Student: The target is a sortase from Lactobacillaceae: MRLKLPIYDGLNNENLLKGAGTMRANEQMGGGNYALAGHHMADPQILFSPLARVQRGQRVYLTNNKCVYVYQVQSKKVISKYQVGYLKAMPHKRNLTLMTCLTASIGESKRILVKGNFVYQTKFSHRWFDLFR

The starting minibinder is: SDDEEIREVVRELRRGPSSRALRRLAALYQRRYGPLTPNEALAEFARENNGHVVYLPPADSDAFLAALEQ

A model of the two together, with the target as the first chain:
Amino acid sequence: MRLKLPIYDGLNNENLLKGAGTMRANEQMGGGNYALAGHHMADPQILFSPLARVQRGQRVYLTNNKCVYVYQVQSKKVISKYQVGYLKAMPHKRNLTLMTCLTASIGESKRILVKGNFVYQTKFSHRWFDLFR
Amino acid sequence: SDDEEIREVVRELRRGPSSRALRRLAALYQRRYGPLTPNEALAEFARENNGHVVYLPPADSDAFLAALEQ
Repeated sequence: MRLKLPIYDGLNNENLLKGAGTMRANEQMGGGNYALAGHHMADPQILFSPLARVQRGQRVYLTNNKCVYVYQVQSKKVISKYQVGYLKAMPHKRNLTLMTCLTASIGESKRILVKGNFVYQTKFSHRWFDLFR
Repeated sequence: SDDEEIREVVRELRRGPSSRALRRLAALYQRRYGPLTPNEALAEFARENNGHVVYLPPADSDAFLAALEQ
């Protein structure tokens, strides 16, 4: 499984058609509960469809072009679209949340929720360009 | 021009997610960057804007990632 996707600020329809969107206002990489959502498509390579195949222990790399933030997948679970507790701010944590629909079906009420724990961050140097190209 | 075609494809995506449009975007970037997945082509398009990216590498990347993180 391989996922590389741009991140946009907010969950509006335009953003989610071309990338992942941040789920809460003013969330910051490396702090609190950094939460992203994306579409699940019939094509397993497109947008957040690859999250269905993510495994515990996998590394997740984020960049904002200043730093690289490294997380490790802690868990993957199925939740209802009405469960929102995962979106709490968690200001004293360094949590990652990734979310998509359980299937590509229209009307899907279940979500795949991936949690990650922060591992470390480093400056975005020349060595990191090939990873994020 | 390739840049005009890229903008046209991204405009098409505003009307709904499309595997065809995303694969065309990857094809348009292929001359500059070699083979890309549709998501990687989206990341290239976004790099000129904000360049914020999420990446989960394939399972066989462990040695490369270990060397990179040194």

Tutor: Every structure and outcome here comes from a computer prediction, with nothing measured in a lab.

Student: The first candidate puts isoleucine in place of binder Val54, which touches target Leu5, Ile7, Leu36 and Leu62, and glutamate in place of Tyr55, which touches target Lys4, Tyr61, Leu131 and Phe132. What happens?

Tutor: Predicted affinity holds about level, so the starting design remains the reference. Ile54 trades target Leu36 for Phe48, Val60 and Leu98, while Glu55 loses the tyrosine's hydrophobic contacts. A gain and a loss may cancel.

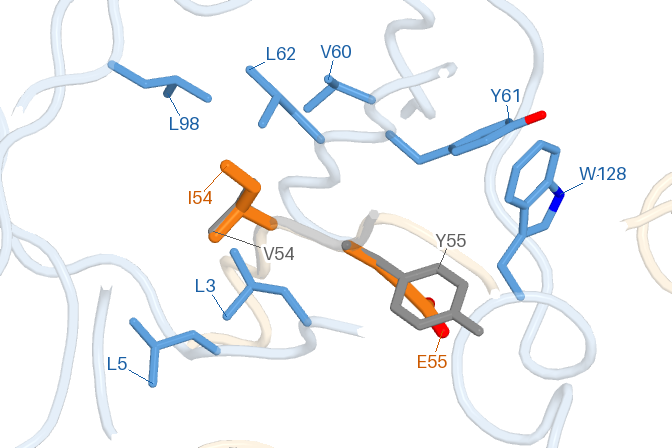
Isoleucine and glutamate in place of Val54 and Tyr55 near target Leu5 and Tyr61, with old side chains gray, new ones orange and target residues blue. These views use one predicted model apiece and draw its polar contacts as dashes; the discussion ignores those that don't recur across predictions.

Student: What about isoleucines in place of Gly16 and Leu22, methionine in place of Leu65 and leucine in place of Ala67? The originals meet target Leu17, Ile46, Tyr61 and Arg127, respectively.

Tutor: Together they are predicted to diminish binding. Met65 adds target Leu131 and Ile22 keeps Ile46, but Ile16 and Leu67 find no lasting partner. Losing the backbone hydrogen bond to target Arg127 may contribute.

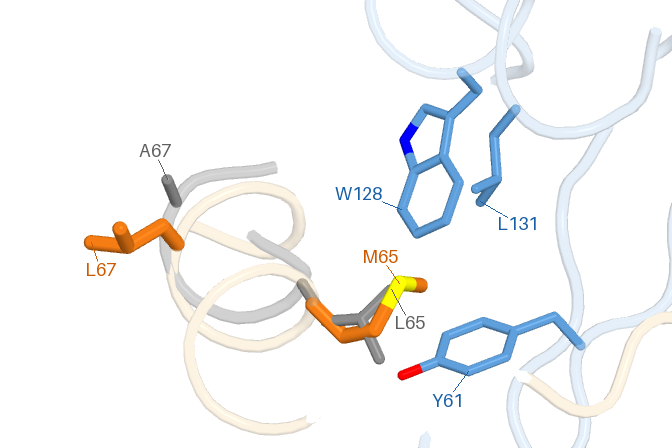
Methionine and leucine in place of Leu65 and Ala67, near target Tyr61 and Leu131.

Student: Binder Asn39 hydrogen-bonds to the backbone of target Gln45 and Leu47, while Ala59 grazes target Met1. Suppose valine goes in place of each?

Tutor: Predicted affinity decreases sharply, and no reliable complex emerges. Valine's side chain cannot make asparagine's hydrogen bonds, a plausible cause, though Val59 may share the blame.

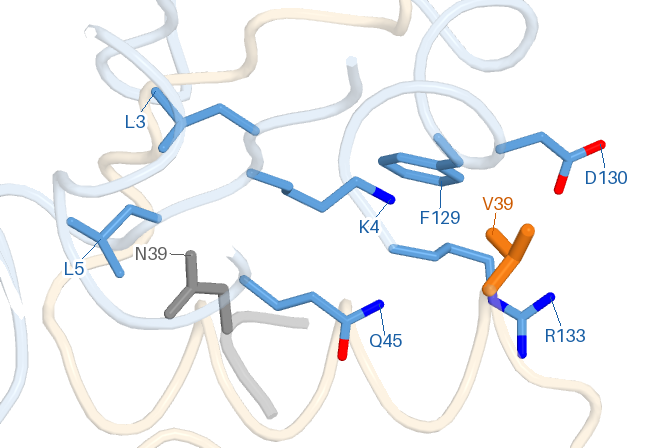
Valine in place of Asn39, overlaid on the reference pose near target Leu5 and Gln45.

Student: And lysine in place of Arg14, which pairs with target Glu14, plus isoleucine in place of Leu68, which lies against target Arg127, Trp128 and Leu131?

Tutor: This is expected to be a weaker binder. Both new residues keep those partners, so the contacts leave the decline unexplained.

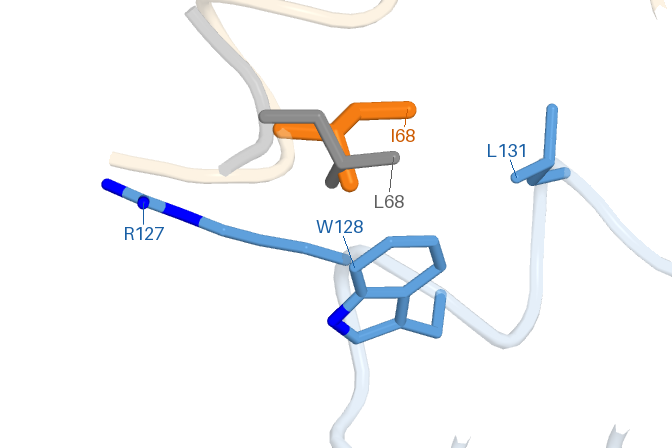
Isoleucine in place of Leu68, beside target Arg127, Trp128 and Leu131.

Student: Next come glutamine in place of Tyr33, isoleucine in place of Val53, methionine in place of Val54 and valine in place of Pro58. Tyr33 skims target Arg133, the strand's valines touch target Phe132 and the Leu5 patch, and Pro58 meets target Arg2.

Tutor: Predicted binding is essentially unchanged, and the reference stays. Ile53 turns to target Pro6, while Met54 exchanges target Leu36 and Leu62 for Phe48 and Leu98. Both keep their backbone hydrogen bonds, suggesting these positions tolerate other hydrophobic shapes.

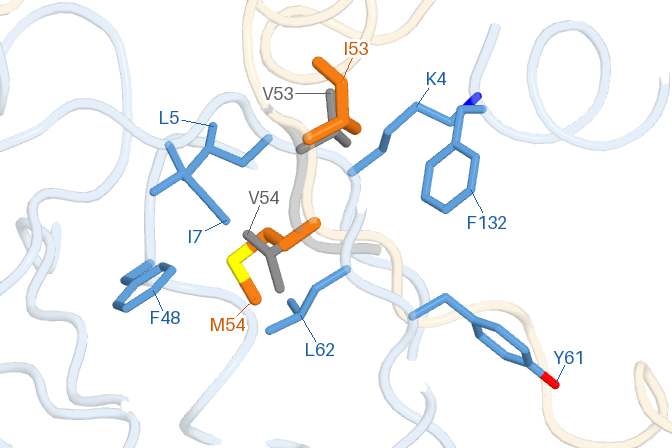
Isoleucine and methionine in place of Val53 and Val54, near target Leu5, Phe48 and Phe132.

Student: How about tyrosine in place of Leu22, which rests on target Ile46 from the second helix, and glutamate in place of Asn49, which has no regular partner?

Tutor: The pair is predicted to boost binding, and this candidate becomes the reference. Tyr22 keeps target Ile46, adds Leu47 and hydrogen-bonds to the Leu17 backbone. A ring tipped with a hydroxyl seems to suit that site. Glu49 makes no stable contact here, though it could still contribute.

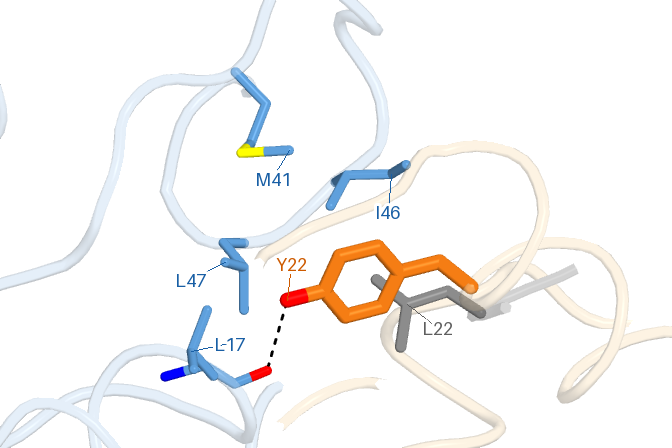
Tyrosine in place of Leu22, among target Leu17, Ile46 and Leu47.

Student: Now take threonine in place of that Tyr22, tryptophan in place of Glu40, glutamine in place of Glu44 and lysine in place of His52. Glu40 forms a salt bridge with target Arg2, Glu44 touches target Arg133, and His52 pairs backbones with target Ile7.

Tutor: A much weaker binder is expected, with no dependable placement. Removing both the tyrosine's reach and the charge facing target Arg2 could matter, but the four effects cannot be separated.

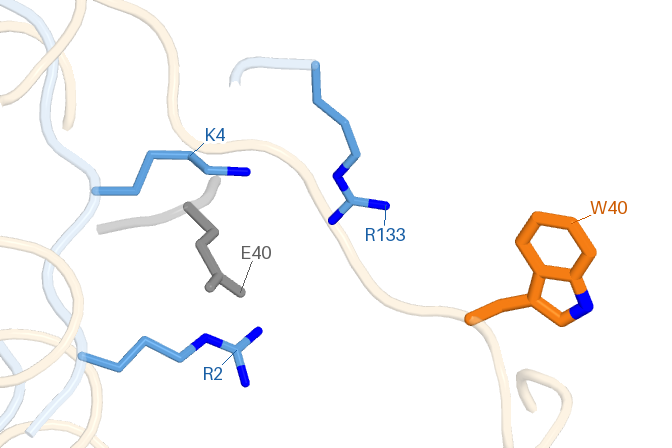
Tryptophan in place of Glu40, overlaid on the reference pose near target Arg2 and Lys4.

Student: What of isoleucine in place of Leu42, which touches target Pro6 and Lys18, and valine in place of Leu65, which touches target Tyr61 and Leu131?

Tutor: Predicted affinity decreases steeply. Ile42 leaves target Pro6 for Leu5 and Leu47, and Val65 loses target Leu131. Both branch close to the backbone, which may suit these helical positions poorly.

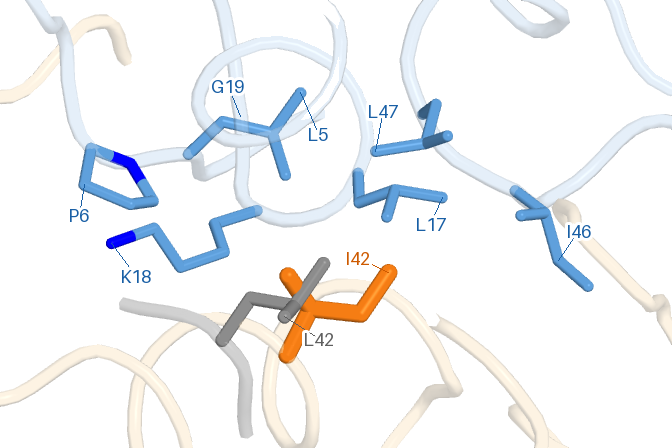
Isoleucine in place of Leu42, near target Leu5, Pro6 and Lys18.

Student: Another candidate has tyrosine in place of that Leu42 and valines in place of Gly16, Ser19 and Tyr55. Gly16 brushes target Leu17, Ser19 brushes target Asp43 and Ile46, and Tyr55 lies against target Tyr61.

Tutor: These are predicted to diminish binding greatly. Val19 gains contacts along target Met41 to Asp43, but Tyr42 loses target Pro6 and Val55's side chain misses target Tyr61. Those losses may outweigh the gain.

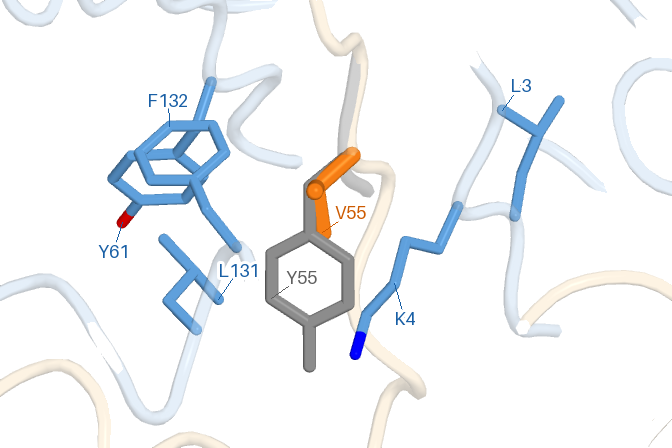
Valine in place of Tyr55, near target Lys4, Tyr61 and Phe132.

Student: And histidine in place of Ala46, which sits on target Pro6, with asparagine in place of Gly51, whose backbone hydrogen-bonds to target Asn65?

Tutor: Predicted affinity decreases. Asn51 still bonds to target Asn65, but His46 meets target Lys18 instead of Pro6. Binder Leu42 also loses that proline, and binder Arg14 its salt bridge. Histidine may be too bulky here.

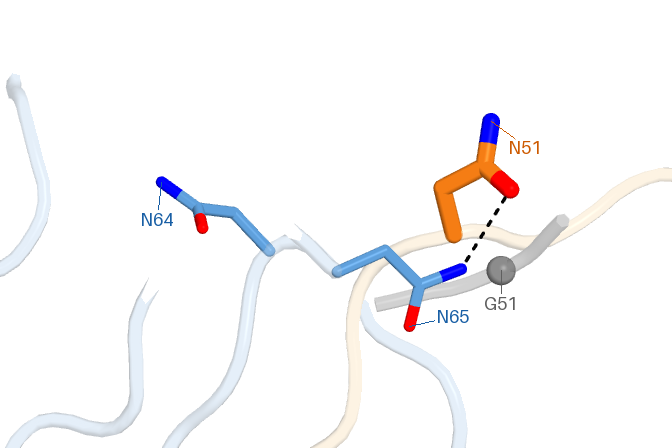
Asparagine in place of Gly51, beside target Asn64 and Asn65.

Student: Consider threonine in place of Ser18, aspartate in place of Glu40, leucine in place of Val53 and isoleucine in place of Val54. Ser18 has no stable partner, Glu40 meets target Arg2 and Lys4, and the valines touch target Phe132 and the Leu5 patch.

Tutor: This is expected to be a stronger binder, and all four replacements enter the reference. Thr18 stays free, Asp40 keeps the bridge to target Arg2, and Leu53 moves onto target Pro6. Ile54 again gains target Phe48, Val60 and Leu98. Fuller hydrophobic packing is a likely reason, though no replacement is isolated.

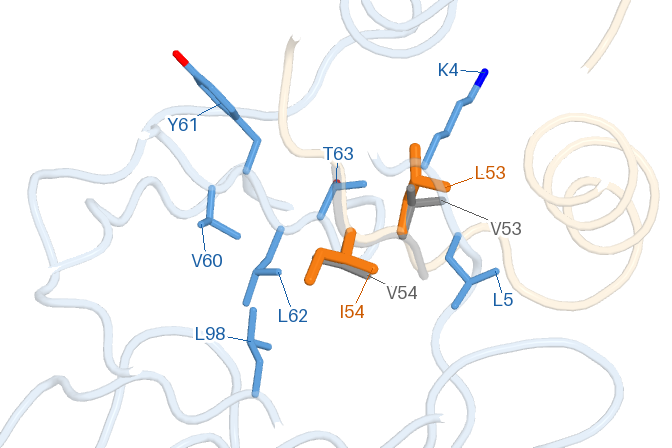
Leucine and isoleucine in place of Val53 and Val54, near target Leu5, Val60 and Leu98.

Student: What follows from glycine in place of Ala46, on target Pro6, and glutamate in place of Tyr55, now against target Arg2, Lys4, Tyr61 and Phe132?

Tutor: There is a large decrease in predicted affinity. The binder shifts, and neither new residue holds a contact. Glycine may loosen the helix while the strand loses its aromatic support.

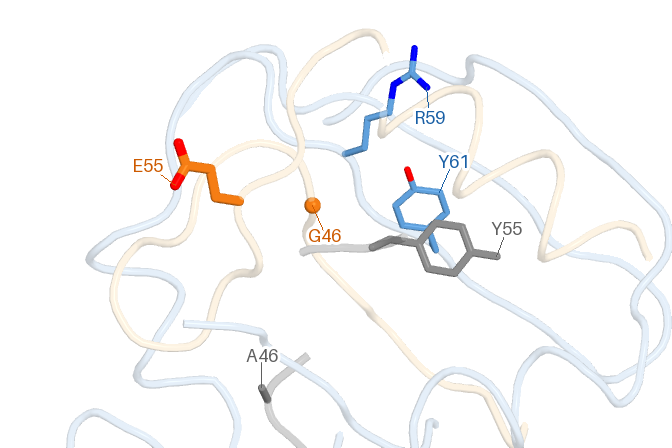
Glycine and glutamate in place of Ala46 and Tyr55, with the old binder overlaid on the new pose near target Arg59 and Tyr61.

Student: Suppose glutamate in place of Tyr55 comes instead with histidine in place of Phe45, which only grazes target Lys18?

Tutor: That too is predicted to diminish binding severely. His45 makes no lasting contact, and Glu55 keeps its backbone bond to target Tyr61 but loses the packing against it. The missing ring may matter, yet the first candidate tolerates Glu55, so His45 or the changed surroundings probably contribute.

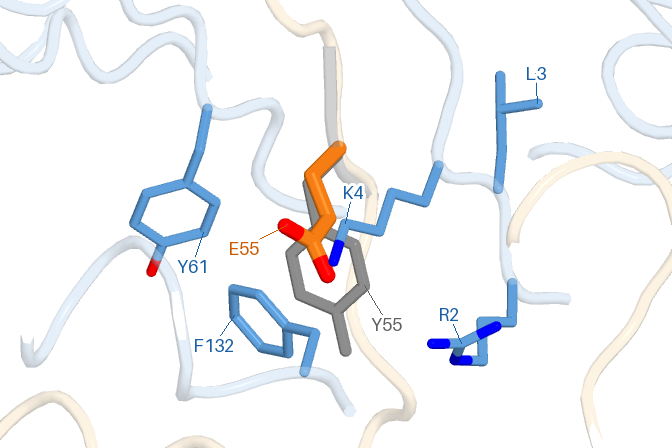
Glutamate in place of Tyr55, near target Lys4, Tyr61 and Phe132.

Student: How about threonine in place of Val10, leucine in place of Arg14, tryptophan in place of Tyr55 and arginine in place of Pro58? Val10 skims target Lys18, and the others meet target Glu14, Tyr61 and Arg2, respectively.

Tutor: A weaker binder is expected. Trp55 keeps most of the tyrosine's contacts, but Leu14 cannot form a salt bridge with target Glu14, and Arg58 brings positive charge beside target Arg2. Poorer charge matching may be responsible.

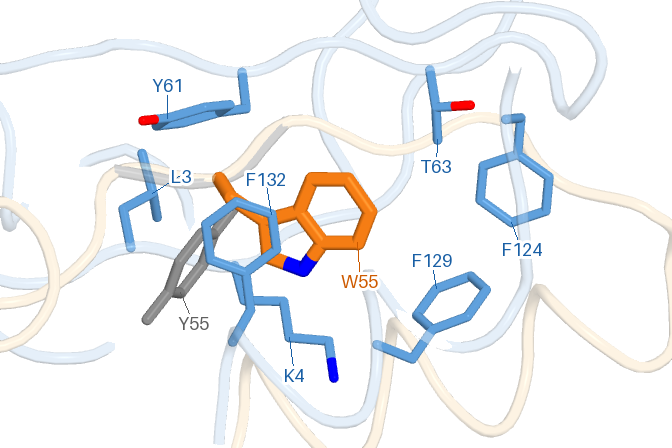
Tryptophan in place of Tyr55, near target Lys4, Tyr61 and Phe132.

Student: And valine in place of Ile54, in the target's Leu5 patch, with glycine in place of Tyr55, against target Tyr61 and Phe132?

Tutor: Predicted affinity decreases drastically, leaving no trustworthy bound arrangement. Earlier references accommodate Val54, so suspicion falls on glycine, which removes the ring and may make the strand too flexible.

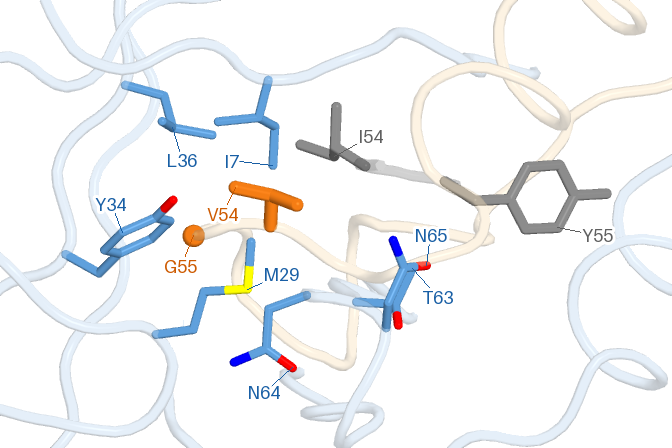
Valine and glycine in place of Ile54 and Tyr55, overlaid on the reference pose with target Ile7, Leu36 and Thr63.

Student: What about methionine in place of Asn39, hydrogen-bonded to target Gln45 and Leu47, and tyrosine in place of Glu49, which now forms a salt bridge with target Lys18?

Tutor: This is expected to be a far weaker binder, and its position is uncertain. Both candidates lacking Asn39 fare this way, suggesting its hydrogen bonds matter, though losing Glu49's charge could also hurt.

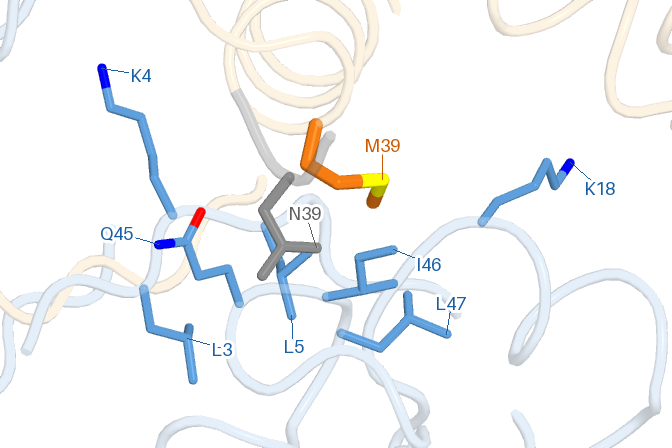
Methionine in place of Asn39, with target Gln45, Ile46 and Leu47.

Student: Which design comes out best overall?

Tutor: The one carrying Thr18, Tyr22, Asp40, Glu49, Leu53 and Ile54, whose predicted affinity is far above the start's: SDDEEIREVVRELRRGPTSRAYRRLAALYQRRYGPLTPNDALAEFAREENGHLIYLPPADSDAFLAALEQ

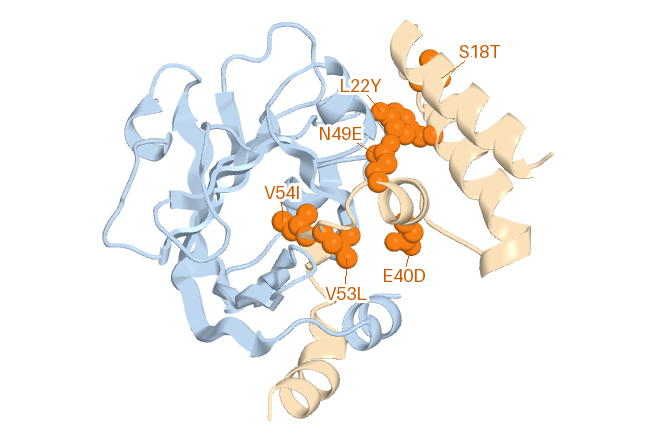
The whole final complex, with the target pale blue, the binder pale orange and side chains that differ from the start as orange spheres.

Student: So what does this target want from a binder?

Tutor: The predictions favor a strand at binder positions 53 to 56 that pairs its backbone with the target's strands. It carries leucine at 53, isoleucine at 54 to fill the hydrophobic patch, and tyrosine at 55 against target Tyr61 and Phe132. In the binder's helices, they favor Tyr22 and Asn39 for hydrogen bonds to the target backbone, with Leu42 and a small Ala46 over target Pro6. Binder Arg14, Asp40 and Glu49 supply opposite charges to target Glu14, Arg2 and Lys18.

They disfavor candidates with hydrophobic replacements at 39, isoleucine or tyrosine at 42, histidine at 46, glycine at 46 or 55, or positive charge beside target Arg2. Since the replacements always come in groups, each single-position preference remains an inference.